The binder covers a patch of a bacterial BrnT family toxin where β-strands present aromatic and aliphatic side chains, bordered by loops rich in acidic residues. It is a 68-residue helical minibinder, and its first helix makes most of the starting contacts.

Target sequence: MFYEWDDSKAQVNAIKHGVEFKKIGQFDWDTAVVDLDHRKDFVESRYIAAGYIKDRLHIAVFTIRDENVSLIGLLKANSREIKRYEKKT

Starting binder: QETPEEELERFFRGQIRLFEKLIAAYERAAAGDDGDEEIRRAIADAERHLAAERRDYERFLERARRLQ

This is the structural model for those sequences.
């Protein structure tokens, strides 16, 4: 599978942000903007992507493990994040 | 309405696009500091992943043609 995640993190994310991790399967990578997460991680680099799921821009926070996207967070983009995405595209 | 075959193709293309965008993100990070060994290594690693994903996509396309 291309995507993986910790089930407890998925549960916390769903409670906190109202978005199920499984929706990442519909994430549009063709138009996504991907950047490095500036927080330093001595083991794994973290990435932040802004991209659409259906008609709504989302923010995905993830790492890469063994060629898989290991999802850490998934949430609907706020207005500042939408404006930043629009400037980059 | 997306067919299962279209969904699989989108999945493989998505992986290719992801690694392309990761490489671009690392290249942007390196533009101000070419001497960062960790960034160069991350680019090489992402390039290896991209090559692997492209090979998997090619195999998927070949299999799909034979079944049609």
């Amino acid at each position: 599978m291309f995507y993986e995640w910790d089930d407890s993190k998925a549960q916390v994310n769903a409670i906190k942000h109202g978005v199920e991790f499984k929706k990442i399967g519909q994430f549009d990578w063709d138009t996504a903007v991907v950047d490095l997460d500036h927080r330093k991680d001595f083991v794994e680099s973290r990435y932040i992507a802004a991209g659409y799921i259906k008609d709504r821009l989302h923010i995905a926070v993830f790492t890469i493990r063994d060629e898989n996207v290991s999802l850490i967070g998934l949430l609907k983009a706020n207005s500042r994040e939408i404006k930043r995405y629009e400037k980059k595209t | 309405q997306e067919t299962p075959e279209e969904e699989l193709e989108r999945f493989f293309r998505g992986q290719i696009r992801l690694f392309e965008k990761l490489i671009a993100a690392y290249e942007r990070a390196a533009a101000g500091d070419d001497g960062d060994e960790e960034i160069r290594r991350a680019i090489a690693d992402a390039e290896r992943h991209l090559a692997a994903e492209r090979r998997d996509y090619e195999r998927f396309l070949e299999r799909a043609r034979r079944l049609q």

Nothing here is measured: all structures and effects on binding are a model's predictions. Each variant is built on the current lead, initially the starting binder, and compared with it. Only substitutions from an improved variant carry forward. Residues belong to the binder unless marked as the target's.

## Lys21Phe/Leu22Val/Ala52His

Problem: In helix 1, Lys21 hydrogen-bonds to the backbone of target Asp30 and Ala32, and Leu22 rests on target Tyr47 and Ile64. Ala52, in helix 2, grazes target Glu67. Would Lys21Phe/Leu22Val/Ala52His mature affinity?

Solution: No, predicted affinity erodes. The model cannot place the binder reliably. Lost hydrogen bonds and valine's shorter reach may contribute, but no single substitution can be blamed.

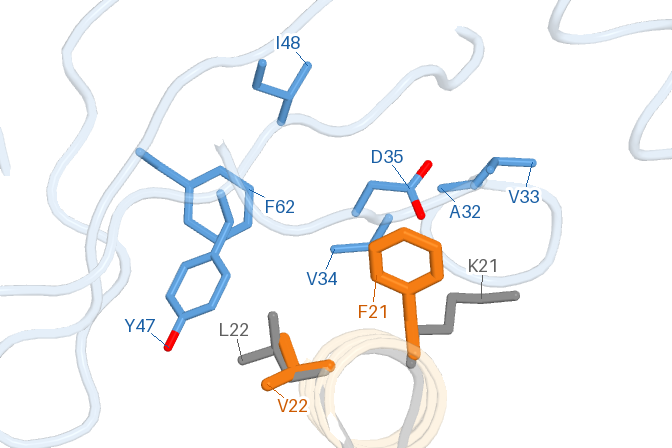
Lys21Phe/Leu22Val overlaid on the earlier pose near target Ala32, Val34 and Tyr47, with old side chains gray, new ones orange and target residues blue. In every panel, a dashed line is a polar contact in that particular model; the description keeps to bonds found in a majority of the models.

## Leu22Trp

Problem: Leu22 lies against the strand residues Tyr47 and Ile64 of the target. Does Leu22Trp outperform the current lead?

Solution: It is predicted to underperform. No dependable binding arrangement emerges, perhaps because this particular design accommodates the bulky indole poorly.

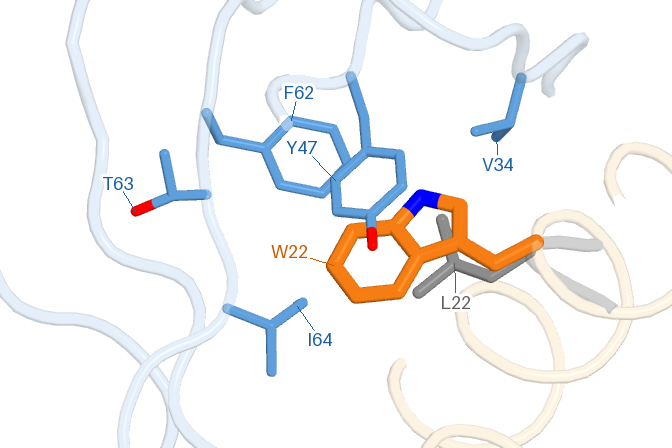
Leu22Trp overlaid on the earlier pose near target Tyr47, Phe62 and Ile64.

## Arg28Tyr

Problem: Arg28, in helix 1, forms a salt bridge with target Asp35 and a hydrogen bond to the backbone of target Val34. What is Arg28Tyr likely to do to binding?

Solution: The model expects it to diminish binding. The binder's placement becomes uncertain. Uncharged tyrosine cannot form the salt bridge, which may matter in this design.

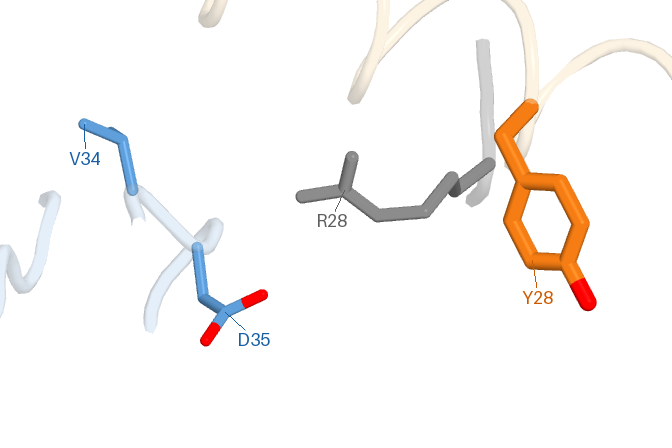
Arg28Tyr beside target Val34 and Asp35.

## Tyr26Leu

Problem: Tyr26, in helix 1, touches target Leu36 and Tyr47, hydrogen-bonding to the latter. Where does Tyr26Leu land relative to the current lead?

Solution: Above it in predicted binding, so it becomes the current lead. Leu26 keeps both neighbors without the hydrogen bond. Elsewhere, His49 reaches target Ile64, and Glu53 no longer sits close to the like-charged target Glu67. The smaller side chain may let the helices settle more comfortably.

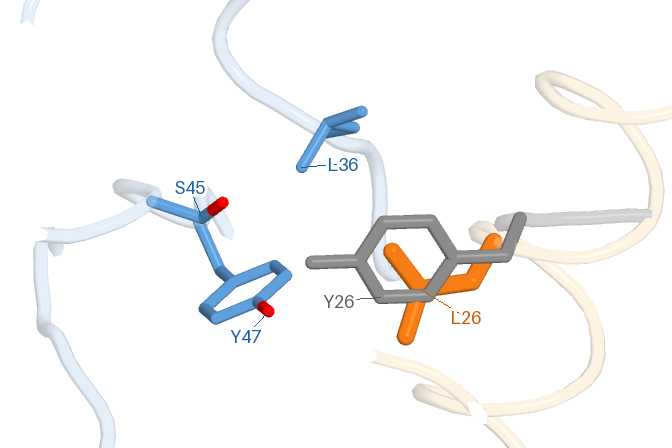
Tyr26Leu beside target Leu36 and Tyr47.

## Leu18Met

Problem: Leu18, in helix 1, leans on target Trp29. Would Leu18Met count as an affinity-maturing substitution?

Solution: No, predicted affinity stays about flat, and leucine is kept. Met18 touches target Trp29 and Phe62, suggesting that a flexible hydrophobic side chain of similar size does much the same job.

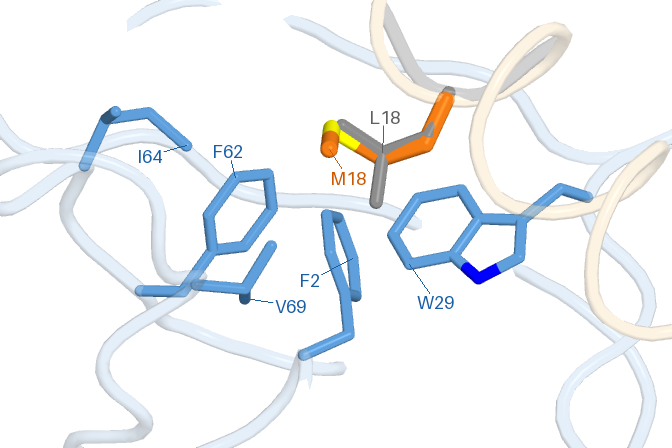
Leu18Met beside target Trp29 and Phe62.

## Gln15Ser

Problem: Gln15, in helix 1, contacts target Phe2 and hydrogen-bonds to target Tyr3. Is it fair to say that Gln15Ser outperforms the current lead?

Solution: Yes, it does in the model, and it becomes the current lead. Ser15 exchanges those contacts for target Met1, which Leu18 now also touches, while His49 leaves target Ile64. A small residue may give the target's N-terminus room to tuck in.

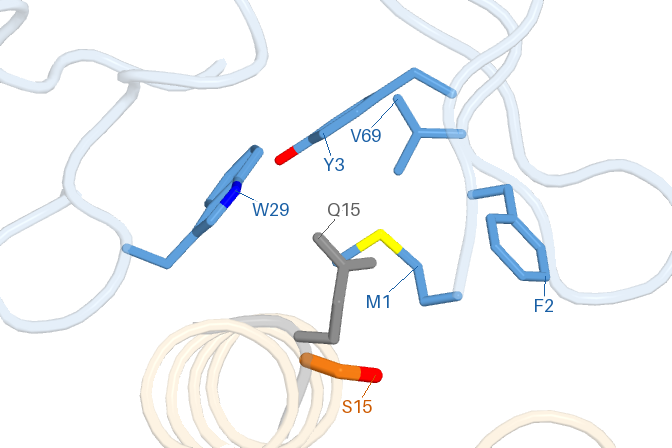
Gln15Ser beside target Met1, Phe2 and Tyr3.

## Ala25Val/Glu38Arg/His49Gln

Problem: Ala25, in helix 1, touches target Asp35. In helix 2, Glu38 only brushes target Phe42, and His49 meets target Glu67. What is Ala25Val/Glu38Arg/His49Gln likely to do?

Solution: It is expected to enhance binding, and all three substitutions enter the current lead. Val25 adds contact with target Leu36 and Tyr47, Arg38 hydrogen-bonds to the backbone of target Phe42 and Val43, and Gln49 stays against target Glu67. Arg28 loses its salt bridge and hydrogen bond. Fuller packing and a hold on the loop plausibly outweigh that loss, though the individual contributions are unknown.

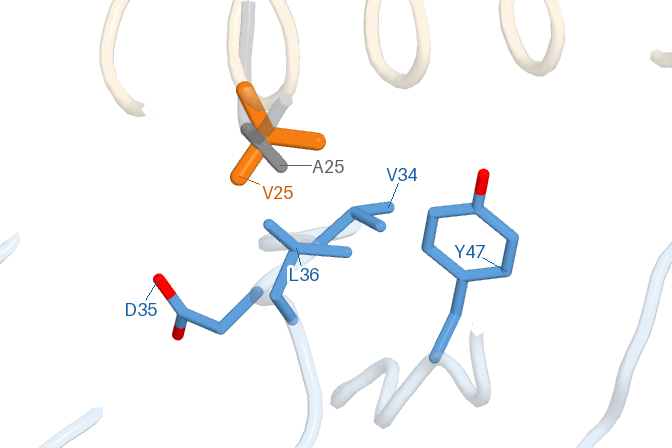
Ala25Val beside target Asp35, Leu36 and Tyr47.

## Arg10Asn/Lys21Gln/Leu22Met

Problem: Along helix 1, Arg10 hydrogen-bonds to the target backbone at Gly25, as Lys21 does at target Asp30 and Ala32. Leu22 nestles among target Tyr47, Phe62 and Ile64. Where does Arg10Asn/Lys21Gln/Leu22Met land?

Solution: Far below the current lead in predicted binding. The model finds no convincing complex. Removing two positive charges near an acidic loop while altering the hydrophobic packing may compound the damage.

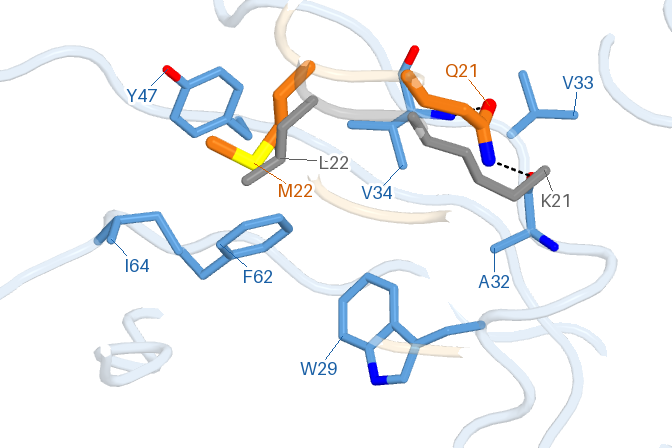
Lys21Gln/Leu22Met beside target Ala32, Tyr47, Phe62 and Ile64.

## Leu22Met

Problem: Leu22 spans target Tyr47, Phe62 and Ile64. Would Leu22Met alone mature affinity?

Solution: No, computed affinity erodes, though less than with the triple substitution. Met22 keeps target Tyr47 and Ile64 but misses target Phe62, and Phe19 loses target Ile64. Unbranched methionine seems to match this surface less well than leucine.

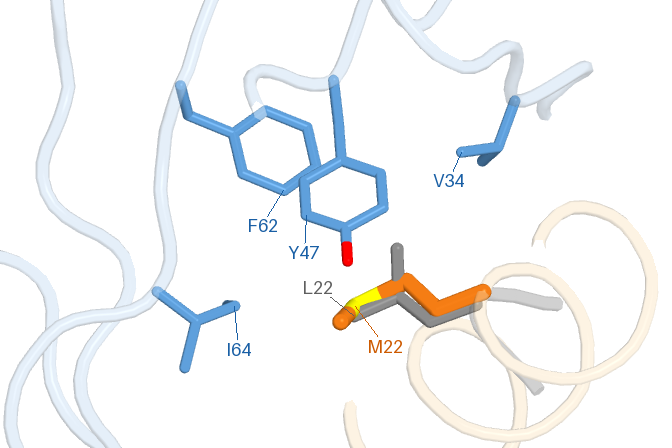
Leu22Met beside target Tyr47, Phe62 and Ile64.

## Leu22Trp in a new background

Problem: Leu22 still touches target Tyr47, Phe62 and Ile64, but its neighbors now include Val25 and Leu26, both absent from the earlier tryptophan variant. Does Leu22Trp outperform the current lead?

Solution: No, predicted performance is on par, so leucine stays. Trp22 contacts target Tyr47 and Ile64 and hydrogen-bonds to the tyrosine, but misses target Phe62. Gains elsewhere, including Arg28's restored salt bridge, may offset losses such as Phe19's contact with target Ile64. A substitution's effect can depend on the surrounding sequence.

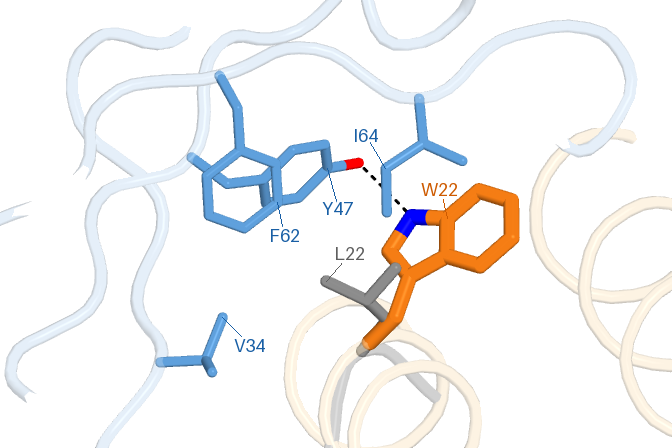
Leu22Trp beside target Val34, Tyr47, Phe62 and Ile64.

## Asp36Gln

Problem: Asp36 sits in the loop between the helices, with no lasting target contact. What is Asp36Gln likely to do?

Solution: It is predicted to diminish binding. Gln36 makes no lasting contact either, so the interface does not explain the result.

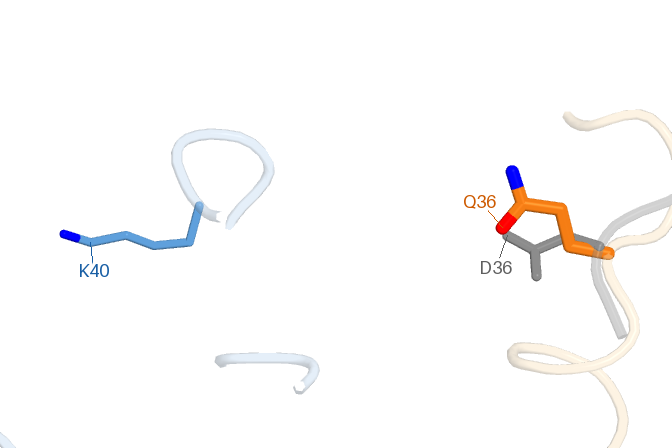
Asp36Gln with target Lys40.

## Phe11Trp/Leu18Ile/Arg38Ile

Problem: In helix 1, Phe11 touches target Met1 and Tyr3, and Leu18 touches target Trp29 and Phe62. Arg38 hydrogen-bonds to the backbone of target Phe42 and Val43. Where does Phe11Trp/Leu18Ile/Arg38Ile land?

Solution: The prediction puts it far below the current lead. Trp11 keeps only target Met1, Ile18 trades target Phe62 for target Val69, and Ile38, whose side chain cannot hydrogen-bond, lets go of the loop. Any of these changes could contribute.

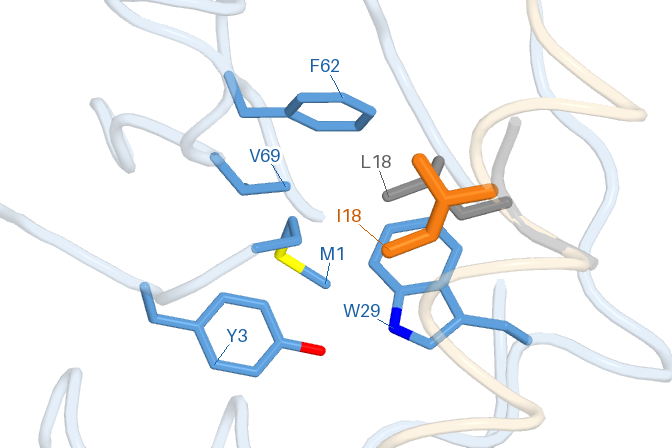
Leu18Ile beside target Trp29, Phe62 and Val69.

## Val25Ile

Problem: Val25 fits against target Asp35, Leu36 and Tyr47. Would Val25Ile be affinity-maturing?

Solution: No, modelled affinity drops. Ile25 gains target Val34 but loses target Tyr47, and other helix 1 residues lose packing against target Tyr3, Trp29 and Ala32. The extra carbon may nudge the helix out of position.

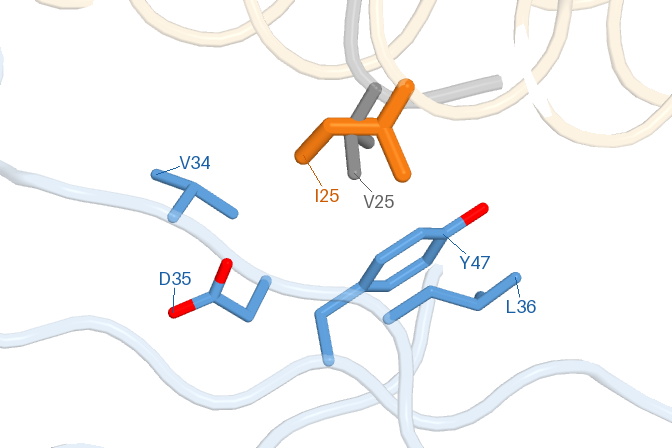
Val25Ile beside target Val34, Asp35, Leu36 and Tyr47.

## Leu18Gln

Problem: Leu18 sits against the rings of target Trp29 and Phe62. Does Leu18Gln outperform the current lead?

Solution: It is predicted to underperform by a wide margin. The binder has no reliable placement. Burying a polar amide among aromatic rings probably costs hydrogen bonds to water without replacing them.

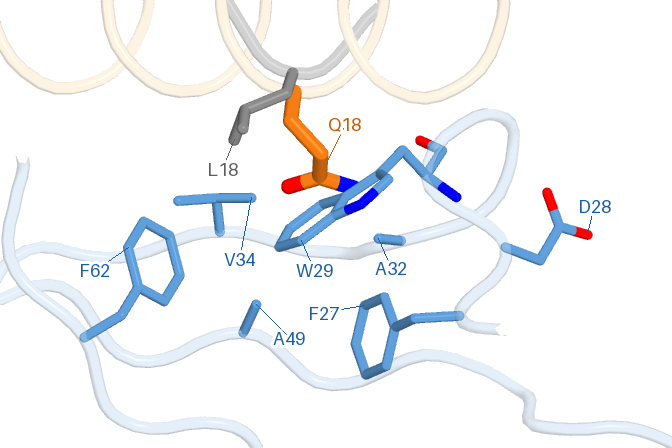
Leu18Gln overlaid on the earlier pose near target Trp29 and Phe62.

## Arg10Glu

Problem: Arg10 donates a hydrogen bond to the backbone of target Gly25. What is Arg10Glu likely to do?

Solution: Weaker binding is expected. Glu10 finds no stable partner, and Phe11 loses target Tyr3. Glutamate cannot donate the same bond, and its negative charge may suit this acidic surface poorly.

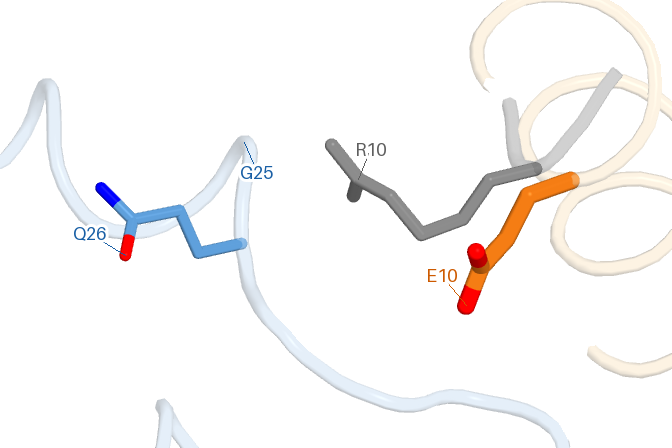
Arg10Glu beside target Gly25 and Gln26.

## Ala42Glu

Problem: Ala42, in helix 2, makes no persistent contact with the target. Where does Ala42Glu land relative to the current lead?

Solution: Above it in predicted binding, making this the current lead. Glu42 rests against target Ser45 and hydrogen-bonds to both its backbone and side chain. Among other shifts, Arg13 gains a salt bridge with target Asp30, while some packing on target Tyr3, Tyr47 and Ile64 is lost. The carboxylate probably anchors helix 2 to donors beyond alanine's reach.

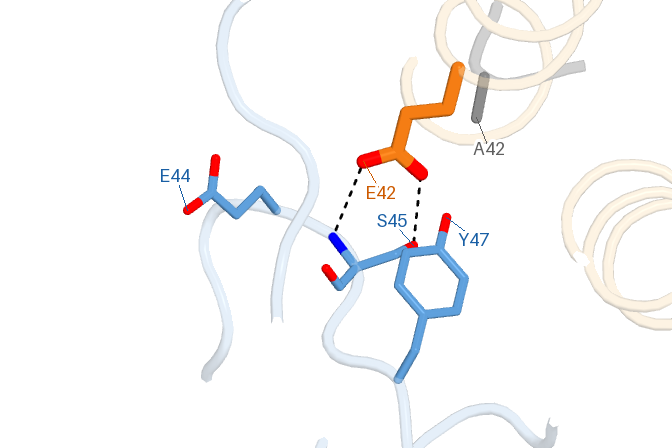
Ala42Glu beside target Glu44, Ser45 and Tyr47.

## Leu18Ala

Problem: Leu18 remains in contact with target Trp29 and Phe62. Would Leu18Ala mature affinity?

Solution: No, predicted affinity erodes sharply. No trustworthy complex emerges. A methyl group is probably too small to fill the space against the two rings.

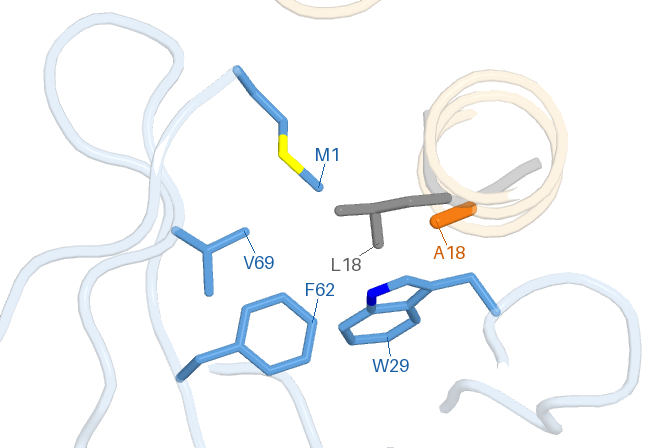
Leu18Ala overlaid on the earlier pose near target Trp29 and Phe62.

## What the target wants

The best design overall carries Gln15Ser/Ala25Val/Tyr26Leu/Glu38Arg/Ala42Glu/His49Gln. It is predicted to bind far better than the starting binder, with a confidently modelled interface.

Final binder: QETPEEELERFFRGSIRLFEKLIAVLERAAAGDDGDERIRREIADAERQLAAERRDYERFLERARRLQ

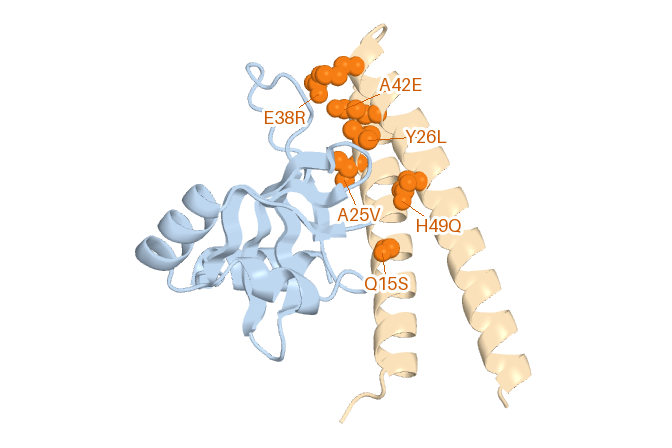
The final complex, with the target pale blue, the binder pale orange and side chains that differ from the start as orange spheres.

The predictions favor a closely fitted hydrophobic stripe along helix 1. Position 18 does best with leucine or methionine against target Trp29 and Phe62. Leucine suits position 22, among target Tyr47, Phe62 and Ile64, where tryptophan is tolerated only in the later background. Valine is preferred to isoleucine at 25, and leucine to tyrosine at 26. Beside target Met1, position 15 favors the small serine.

Around this stripe, the predictions favor polar side chains that reach the target's backbone and acidic loops. Arg13 and Arg17 pair with target Asp30, and Lys21 bonds to the nearby backbone. From helix 2, Arg38 and Glu42 hold target Ser45, although only Glu42's benefit is shown in isolation.

The model most clearly disfavors a polar or tiny residue at 18. It also argues against methionine at 22, glutamate at 10, glutamine at loop position 36 and, in the starting background, tyrosine at 28.